Designing a minibinder against PduA

The target is the bacterial microcompartment shell protein PduA from Citrobacter freundii.

Target sequence: MQQEALGMVETKGLTAAIEAADAMVKSANVMLVGYEKIGSGLVTVIVRGDVGAVKAATDAGAAAARNVGEVKAVHVIPRPHTDVEKILPKGIS

Starting binder sequence: DDDEVIDELMEVYNEKSEEAERGRISAEEAARKVMRRVRELIAENGVDDETAELIIRLLRIAVESLLKALR

Here is the predicted structure of the unmutated complex.
């Protein structure tokens, strides 16, 4: 399994989250890996894939979710590739 | 409640995805097992039709992404 970035789109409500997830997986080569509900109706859907795919997915997902509801946050966590991790000690603090 | 149903279903999805990635089951078998569990939990928890439709849609999207990744 390759090193992967994470993409996150946080919406108000499950319906917008589902629209975001649908657009993310259809628009880029990403895999849905998470769903987190924080409370107050806030839902975050999480995908993984190459950093470029994840960035494209979160852009498309947020746009789709905004058509049906409110997007509260978008976040991308790029992960170091294996070669970068060999140069750095345990991640960057 | 409905949040707990979705949380459990995402756990099942992640477990079956990992099994498929390791080659223990096929991606198609993982998808079938996930969707079977979706139907079971919806019935067991008395999830109303509108919420059930949303849950089914979410897990179908997840399963489709798994099939795409592993085919």
């Amino acid at each position: 399994m390759q090193q992967e970035a994470l993409g996150m789109v946080e919406t108000k409500g499950l319906t917008a989250a589902i629209e975001a997830a649908d657009a993310m997986v259809k628009s880029a080569n990403v895999m849905l890996v998470g769903y987190e509900k924080i409370g107050s109706g806030l839902v975050t859907v999480i995908v993984r894939g190459d950093v470029g795919a994840v960035k494209a997915a979160t852009d498309a997902g947020a746009a789709a979710a905004r058509n049906v509801g409110e997007v509260k946050a978008v976040h991308v966590i790029p992960r170091p590739h294996t070669d970068v991790e060999k140069i750095l000690p345990k991640g960057i603090s | 409640d409905d949040d707990e149903v979705i949380d459990e279903l995402m756990e099942v999805y992640n477990e079956k995805s990992e099994e498929a990635e390791r080659g223990r089951i096929s991606a198609e078998e993982a998808a079938r097992k996930v969707m079977r569990r979706v139907r079971e939990l919806i019935a067991e928890n008395g999830v109303d039709d509108e919420t059930a439709e949303l849950i089914i849609r979410l897990l179908r999207i997840a399963v489709e992404s798994l099939l795409k990744a592993l085919r």

All structures and outcomes here are computed predictions, not laboratory measurements.

The first candidate is Ile6Trp/Glu21Trp. In the binder's first helix, Ile6 rests against target Tyr35 and Glu21 forms a salt bridge with target Arg48. Is binding tighter, looser or the same?

Prediction: Looser, so the starting design remains the baseline. Trp6 reaches target Leu14 and Tyr35, while Trp21 lies against target Met1, Gln3 and Met31. The new packing may not repay the lost salt bridge, though either mutation could be responsible.

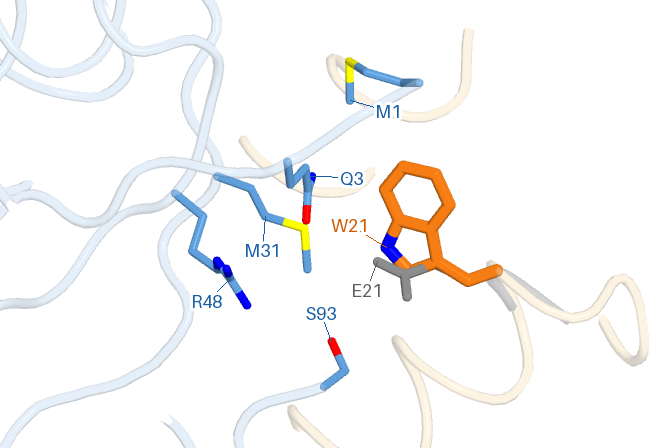
Glu21Trp is shown with the old side chain gray, the new one orange, and target residues including Met1, Gln3, Met31 and Arg48 blue. Here and below, any dashes link polar atoms that lie close in one sampled model; some don't hold up in repeat predictions, and the text doesn't count them.

Arg57, in the binder's third helix, touches target Ile18 and forms salt bridges with target Glu19 and Asp22. How does Ile6Leu/Arg57Tyr, which also alters the contact with target Tyr35, affect recognition?

Prediction: Recognition suffers greatly, and no reliable bound arrangement emerges. Ile6Leu is conservative, so the likelier cause is removing a positive charge from beside two acidic residues.

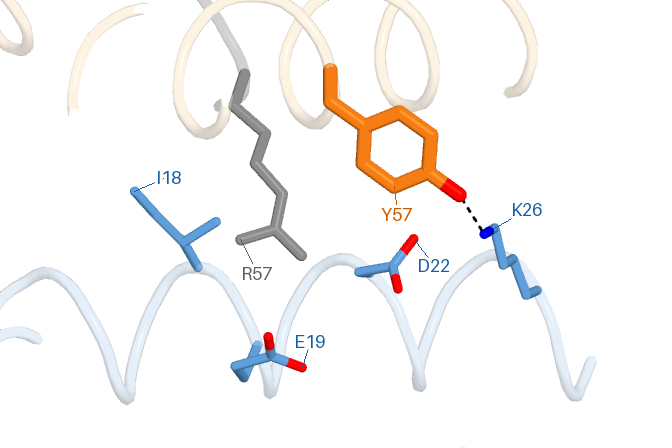
Arg57Tyr is shown with target Ile18, Glu19, Asp22 and Lys26.

Asp7Leu/Arg57Val replaces the same arginine along with Asp7, which only grazes target Tyr35. Is this a stronger binder than the baseline, or a weaker one?

Prediction: A much weaker one, with no dependable placement. Valine cannot form salt bridges either, which again suggests that the arginine matters.

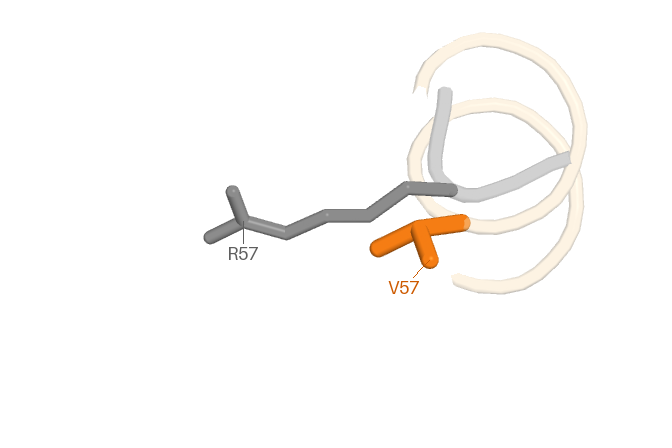
Arg57Val is shown with the binders overlaid and no target residue near enough to draw.

In the binder's third helix, Leu54 touches target Leu14 and Ile18, and Ala69 touches target Met31. Does Leu54Gln/Ala69Phe raise binding?

Prediction: It does, and this becomes the baseline. Gln54 keeps those contacts and adds a hydrogen bond to target Thr15, while Phe69 spreads over target Asn29, Val30, Met31 and Gly49. The polar bond, the ring's broader coverage, or both may explain the gain.

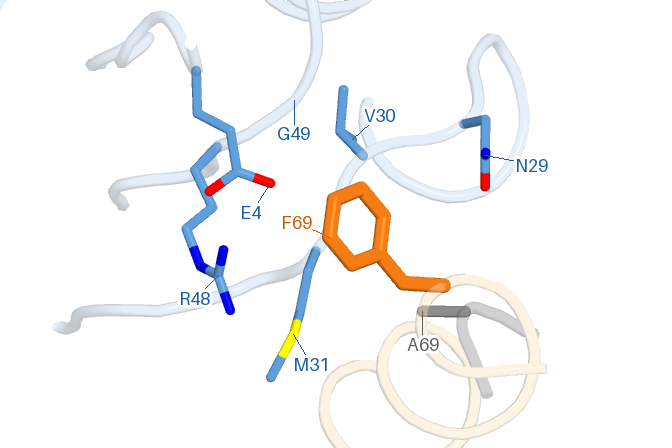
Ala69Phe is shown with target Glu4, Asn29, Val30, Met31, Arg48 and Gly49.

Ser17Ala/Phe69Pro replaces that ring and a first-helix serine that brushes target Met31. What is your verdict: tighter, looser or the same?

Prediction: Looser. Ala17 makes no lasting contact, Pro69 only skims target Asn29, and the salt bridge from binder Glu21 disappears. Proline gives up the ring's packing and probably disturbs the end of the helix.

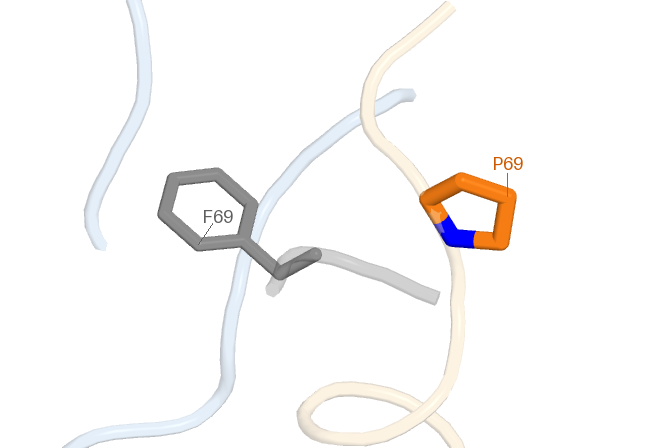
Phe69Pro is shown with the binders superimposed and no target residue within drawing range.

Ile6Val/Leu58Ala shortens two side chains that meet target Tyr35, with third-helix Leu58 also touching target Ile18. What happens to recognition?

Prediction: It looks essentially the same, and the baseline stays. Val6 loses steady contact, but Ala58 keeps both partners and its backbone hydrogen bonds to target Tyr35. New bonds from binder Glu11 and Asn14 to target Lys90 may offset the reduced packing.

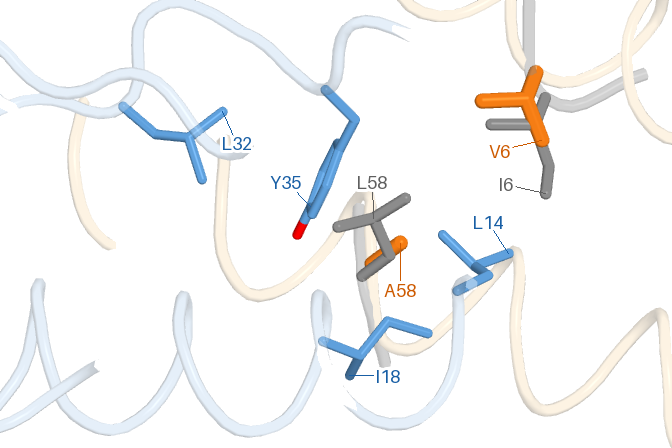
Ile6Val/Leu58Ala is shown with target Leu14, Ile18, Leu32 and Tyr35.

Arg57Asn/Leu58Val changes two neighbours that lie against target Ile18, one of them paired with target Glu19 and Asp22. Which describes this candidate better, stronger or weaker?

Prediction: Far weaker, without a trustworthy bound structure. Since position 58 tolerates alanine, losing the arginine's charge and reach is the more plausible cause.

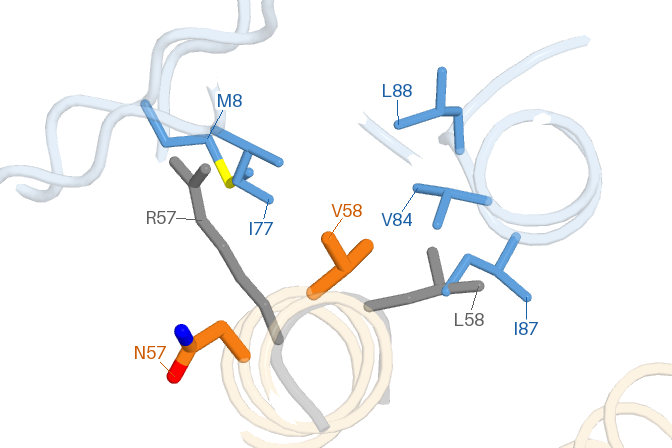
Arg57Asn/Leu58Val is shown with the binders overlaid, beside target Met8, Ile77, Val84, Ile87 and Leu88.

In the binder's first helix, Ile6 contacts target Tyr35, whereas Glu15 has no regular target partner. Does Ile6Met/Glu15Arg raise binding?

Prediction: It doesn't; binding is flat, and neither mutation is kept. Met6 takes over the same contact and Arg15 finds none. Binder Arg57 loses its bridge to target Asp22, so that particular pairing seems dispensable here.

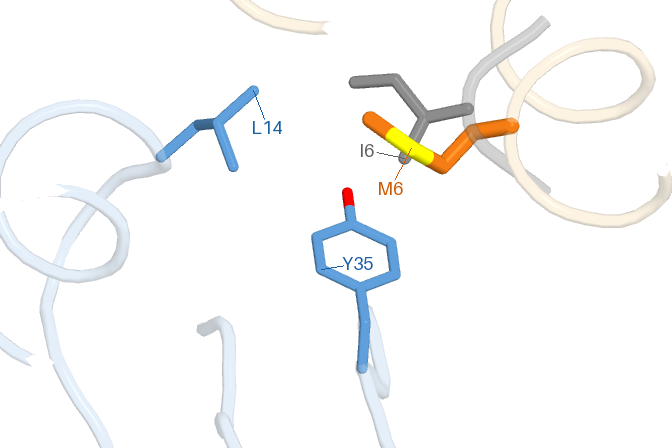
Ile6Met is shown with target Leu14 and Tyr35.

Gln54Leu/Leu58Phe replaces the glutamine bonded to target Thr15 and enlarges the residue on target Ile18 and Tyr35. Is binding tighter, looser or the same?

Prediction: The same, so the baseline holds. Phe58 additionally reaches target Ala21 and Leu32, but Leu54 cannot make the hydrogen bond. A gain and a loss may be cancelling.

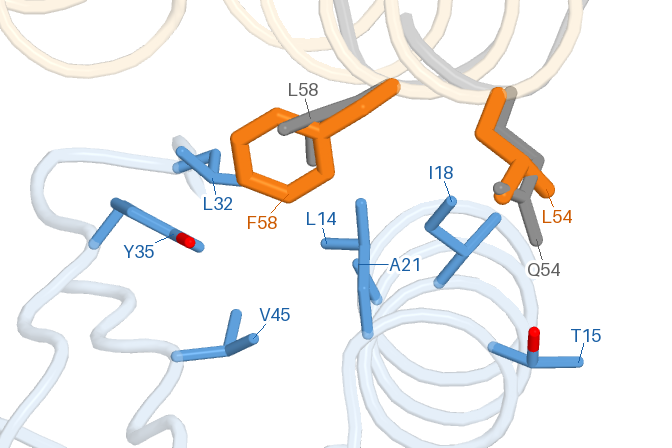
Gln54Leu/Leu58Phe is shown with target Leu14, Thr15, Ile18, Ala21, Leu32, Tyr35 and Val45.

Leu58Phe/Leu66Met combines that enlargement with a change to a third-helix leucine resting on target Met31. How does recognition respond?

Prediction: Recognition improves, and both mutations join the baseline. Phe58 again spans target Ile18, Ala21, Leu32 and Tyr35, Met66 stays on target Met31, and binder Met10 gains target Leu32. The ring may pay off when Gln54 is retained, or flexible Met66 may fit better; the two effects are not separated.

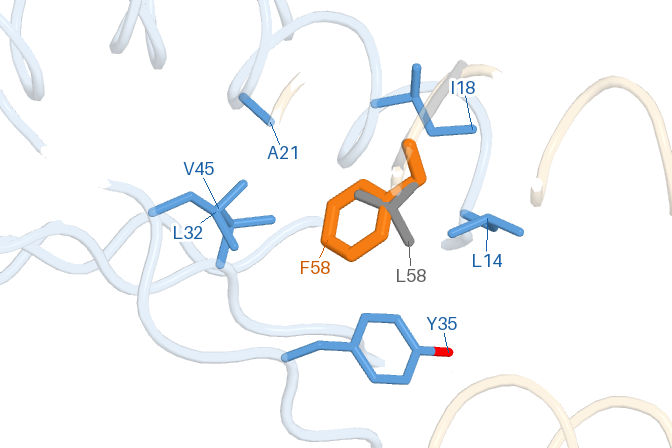
Leu58Phe is shown with target Leu14, Ile18, Ala21, Leu32, Tyr35 and Val45.

In the binder's first helix, Met10 lies along target strand residues Leu32, Gly34 and Tyr35, and Asn14 hydrogen bonds to the backbone of target Val33. Is Met10Phe/Asn14Leu a stronger binder or a weaker one?

Prediction: A stronger binder, and the new baseline. Phe10 covers target Leu32 through Tyr35, and binder Leu14 settles against target Val33. Hydrophobic coverage of this strand apparently outweighs the lost hydrogen bond and some lost packing at binder positions 54 and 58.

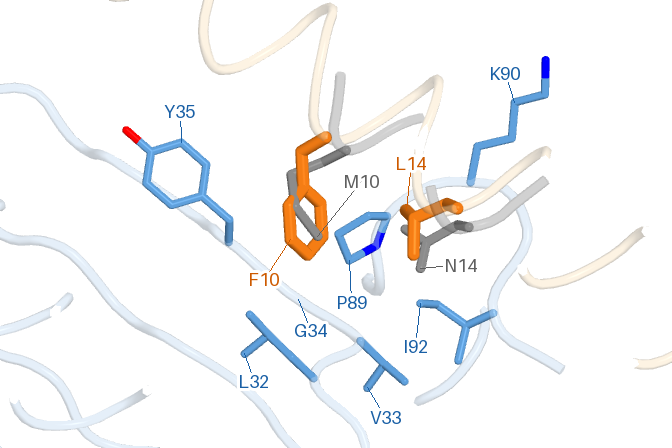
Met10Phe/Asn14Leu is shown with target Leu32 through Tyr35, Pro89, Lys90 and Ile92.

Third-helix Ser65 sits against target Val25 and Met31 and hydrogen bonds to the backbone of target Leu32, while binder Glu15 remains unengaged. Does Glu15Ala/Ser65Leu raise binding?

Prediction: It doesn't; it lowers it sharply, leaving no convincing complex. Leucine lacks serine's hydroxyl and is probably too large for a site so close to the target backbone.

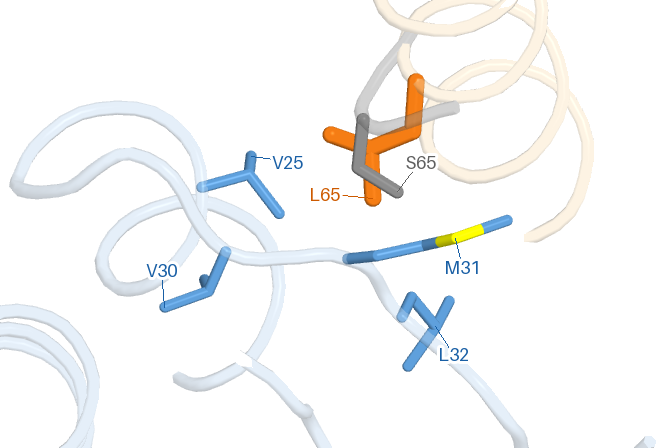
Ser65Leu is shown with target Val25, Val30, Met31 and Leu32.

Leu14Tyr/Glu15Arg changes the binder leucine on target Val33 and its unengaged neighbour. Do you expect tighter, looser or unchanged binding?

Prediction: Unchanged, and the baseline stays. Tyr14 touches target Gly34 and Gly91 and hydrogen bonds to the backbone of target Tyr35. Binder Phe10 loses target Val33 and Gly34, suggesting an even trade.

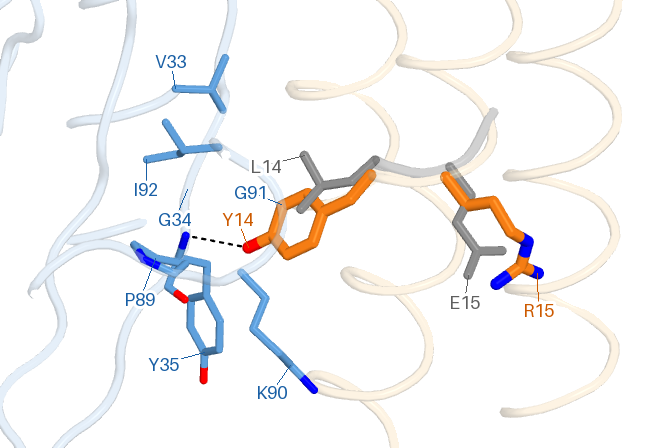
Leu14Tyr/Glu15Arg is shown with target Val33 through Tyr35 and Pro89 through Ile92.

Ile6Met/Glu18Arg alters the isoleucine on target Tyr35 and a first-helix glutamate with no stable target contact. What is the effect on recognition?

Prediction: Essentially none, so neither mutation is adopted. Met6 adds target Leu14, Arg18 stays free, and binder Asp7 gains a salt bridge with target Lys37. The contacts do not clearly explain why these additions bring no benefit.

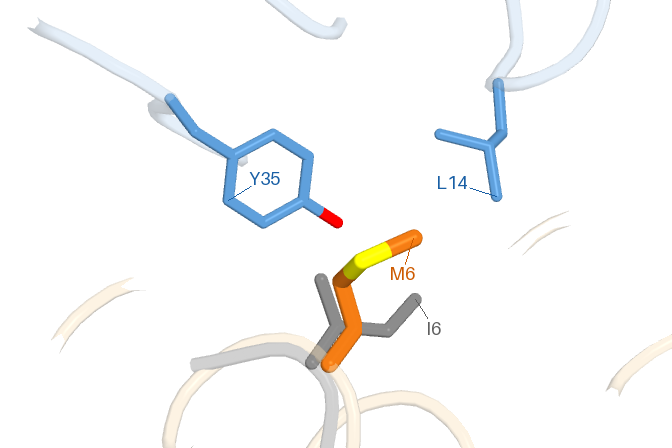
Ile6Met is shown beside target Leu14 and Tyr35.

Ser65Trp/Leu70Tyr replaces the serine bonded to target Leu32 and a third-helix leucine touching target Met31. Is this candidate stronger or weaker than the baseline?

Prediction: Much weaker, with no credible docked position. As with leucine at position 65, crowding and a lost hydrogen bond are likely, though Tyr70 may contribute.

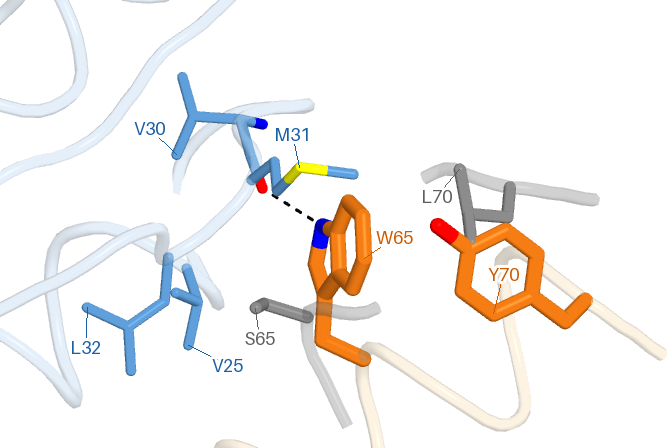
Ser65Trp/Leu70Tyr is shown with target Val25, Val30, Met31 and Leu32.

Third-helix Lys68 hydrogen bonds to the backbone of target Val25 and Ala28, and binder Glu15 still lacks a partner. Does Glu15Trp/Lys68Trp raise binding?

Prediction: It doesn't; binding is flat, and the baseline stands. Trp15 makes no steady contact, while Trp68 leans on target Asn29, perhaps compensating for the lost hydrogen bonds.

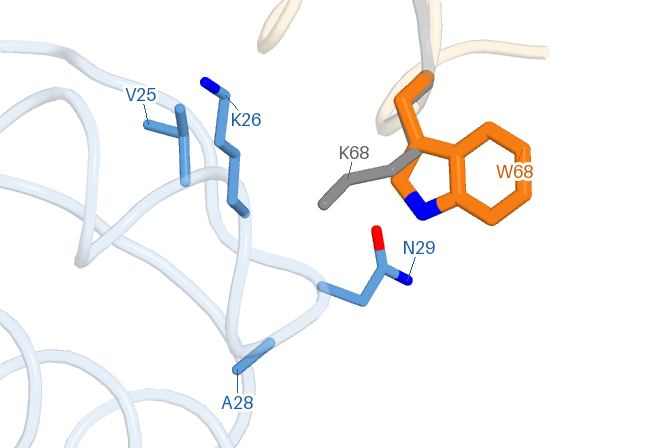
Lys68Trp is shown with target Val25, Lys26, Ala28 and Asn29.

The best design overall carries Met10Phe/Asn14Leu/Leu54Gln/Leu58Phe/Leu66Met/Ala69Phe and is predicted to bind far better than the start, with a confidently modelled interface.

Final binder sequence: DDDEVIDELFEVYLEKSEEAERGRISAEEAARKVMRRVRELIAENGVDDETAEQIIRFLRIAVESMLKFLR

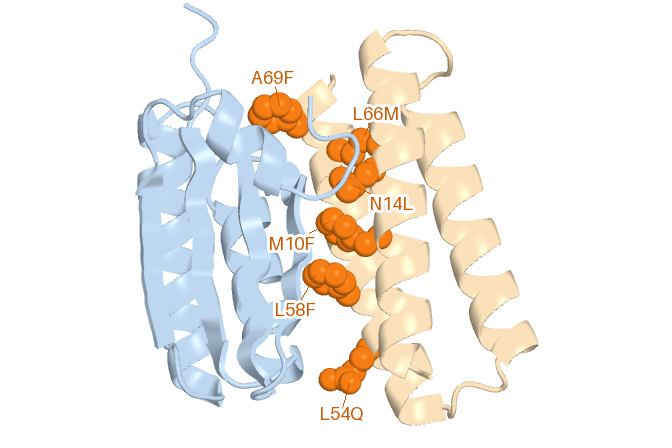
The whole final complex is shown with the target pale blue, the binder pale orange and the mutated side chains as orange spheres.

The predictions favor broad hydrophobic coverage of target Asn29 through Tyr35 and the neighbouring helix. The binder supplies aromatic rings at positions 10, 58 and 69, supported by Tyr13, Leu14, Ile61 and Met66, while Gln54 offers a hydrogen bond to target Thr15. The adopted mutations arrive in pairs, so their individual shares remain uncertain.

The predictions also favor keeping two polar features of the binder: a long, positive Arg57 facing target Glu19 and Asp22, and a small Ser65 bonded to the backbone of target Leu32. Every candidate replacing either fares far worse. Binder positions 6, 15, 18 and 68 accept some substitutions without predicted gain. The changes to avoid are neutral residues at 57 and bulk at 65 and, on thinner evidence, proline at 69 and paired tryptophans at 6 and 21.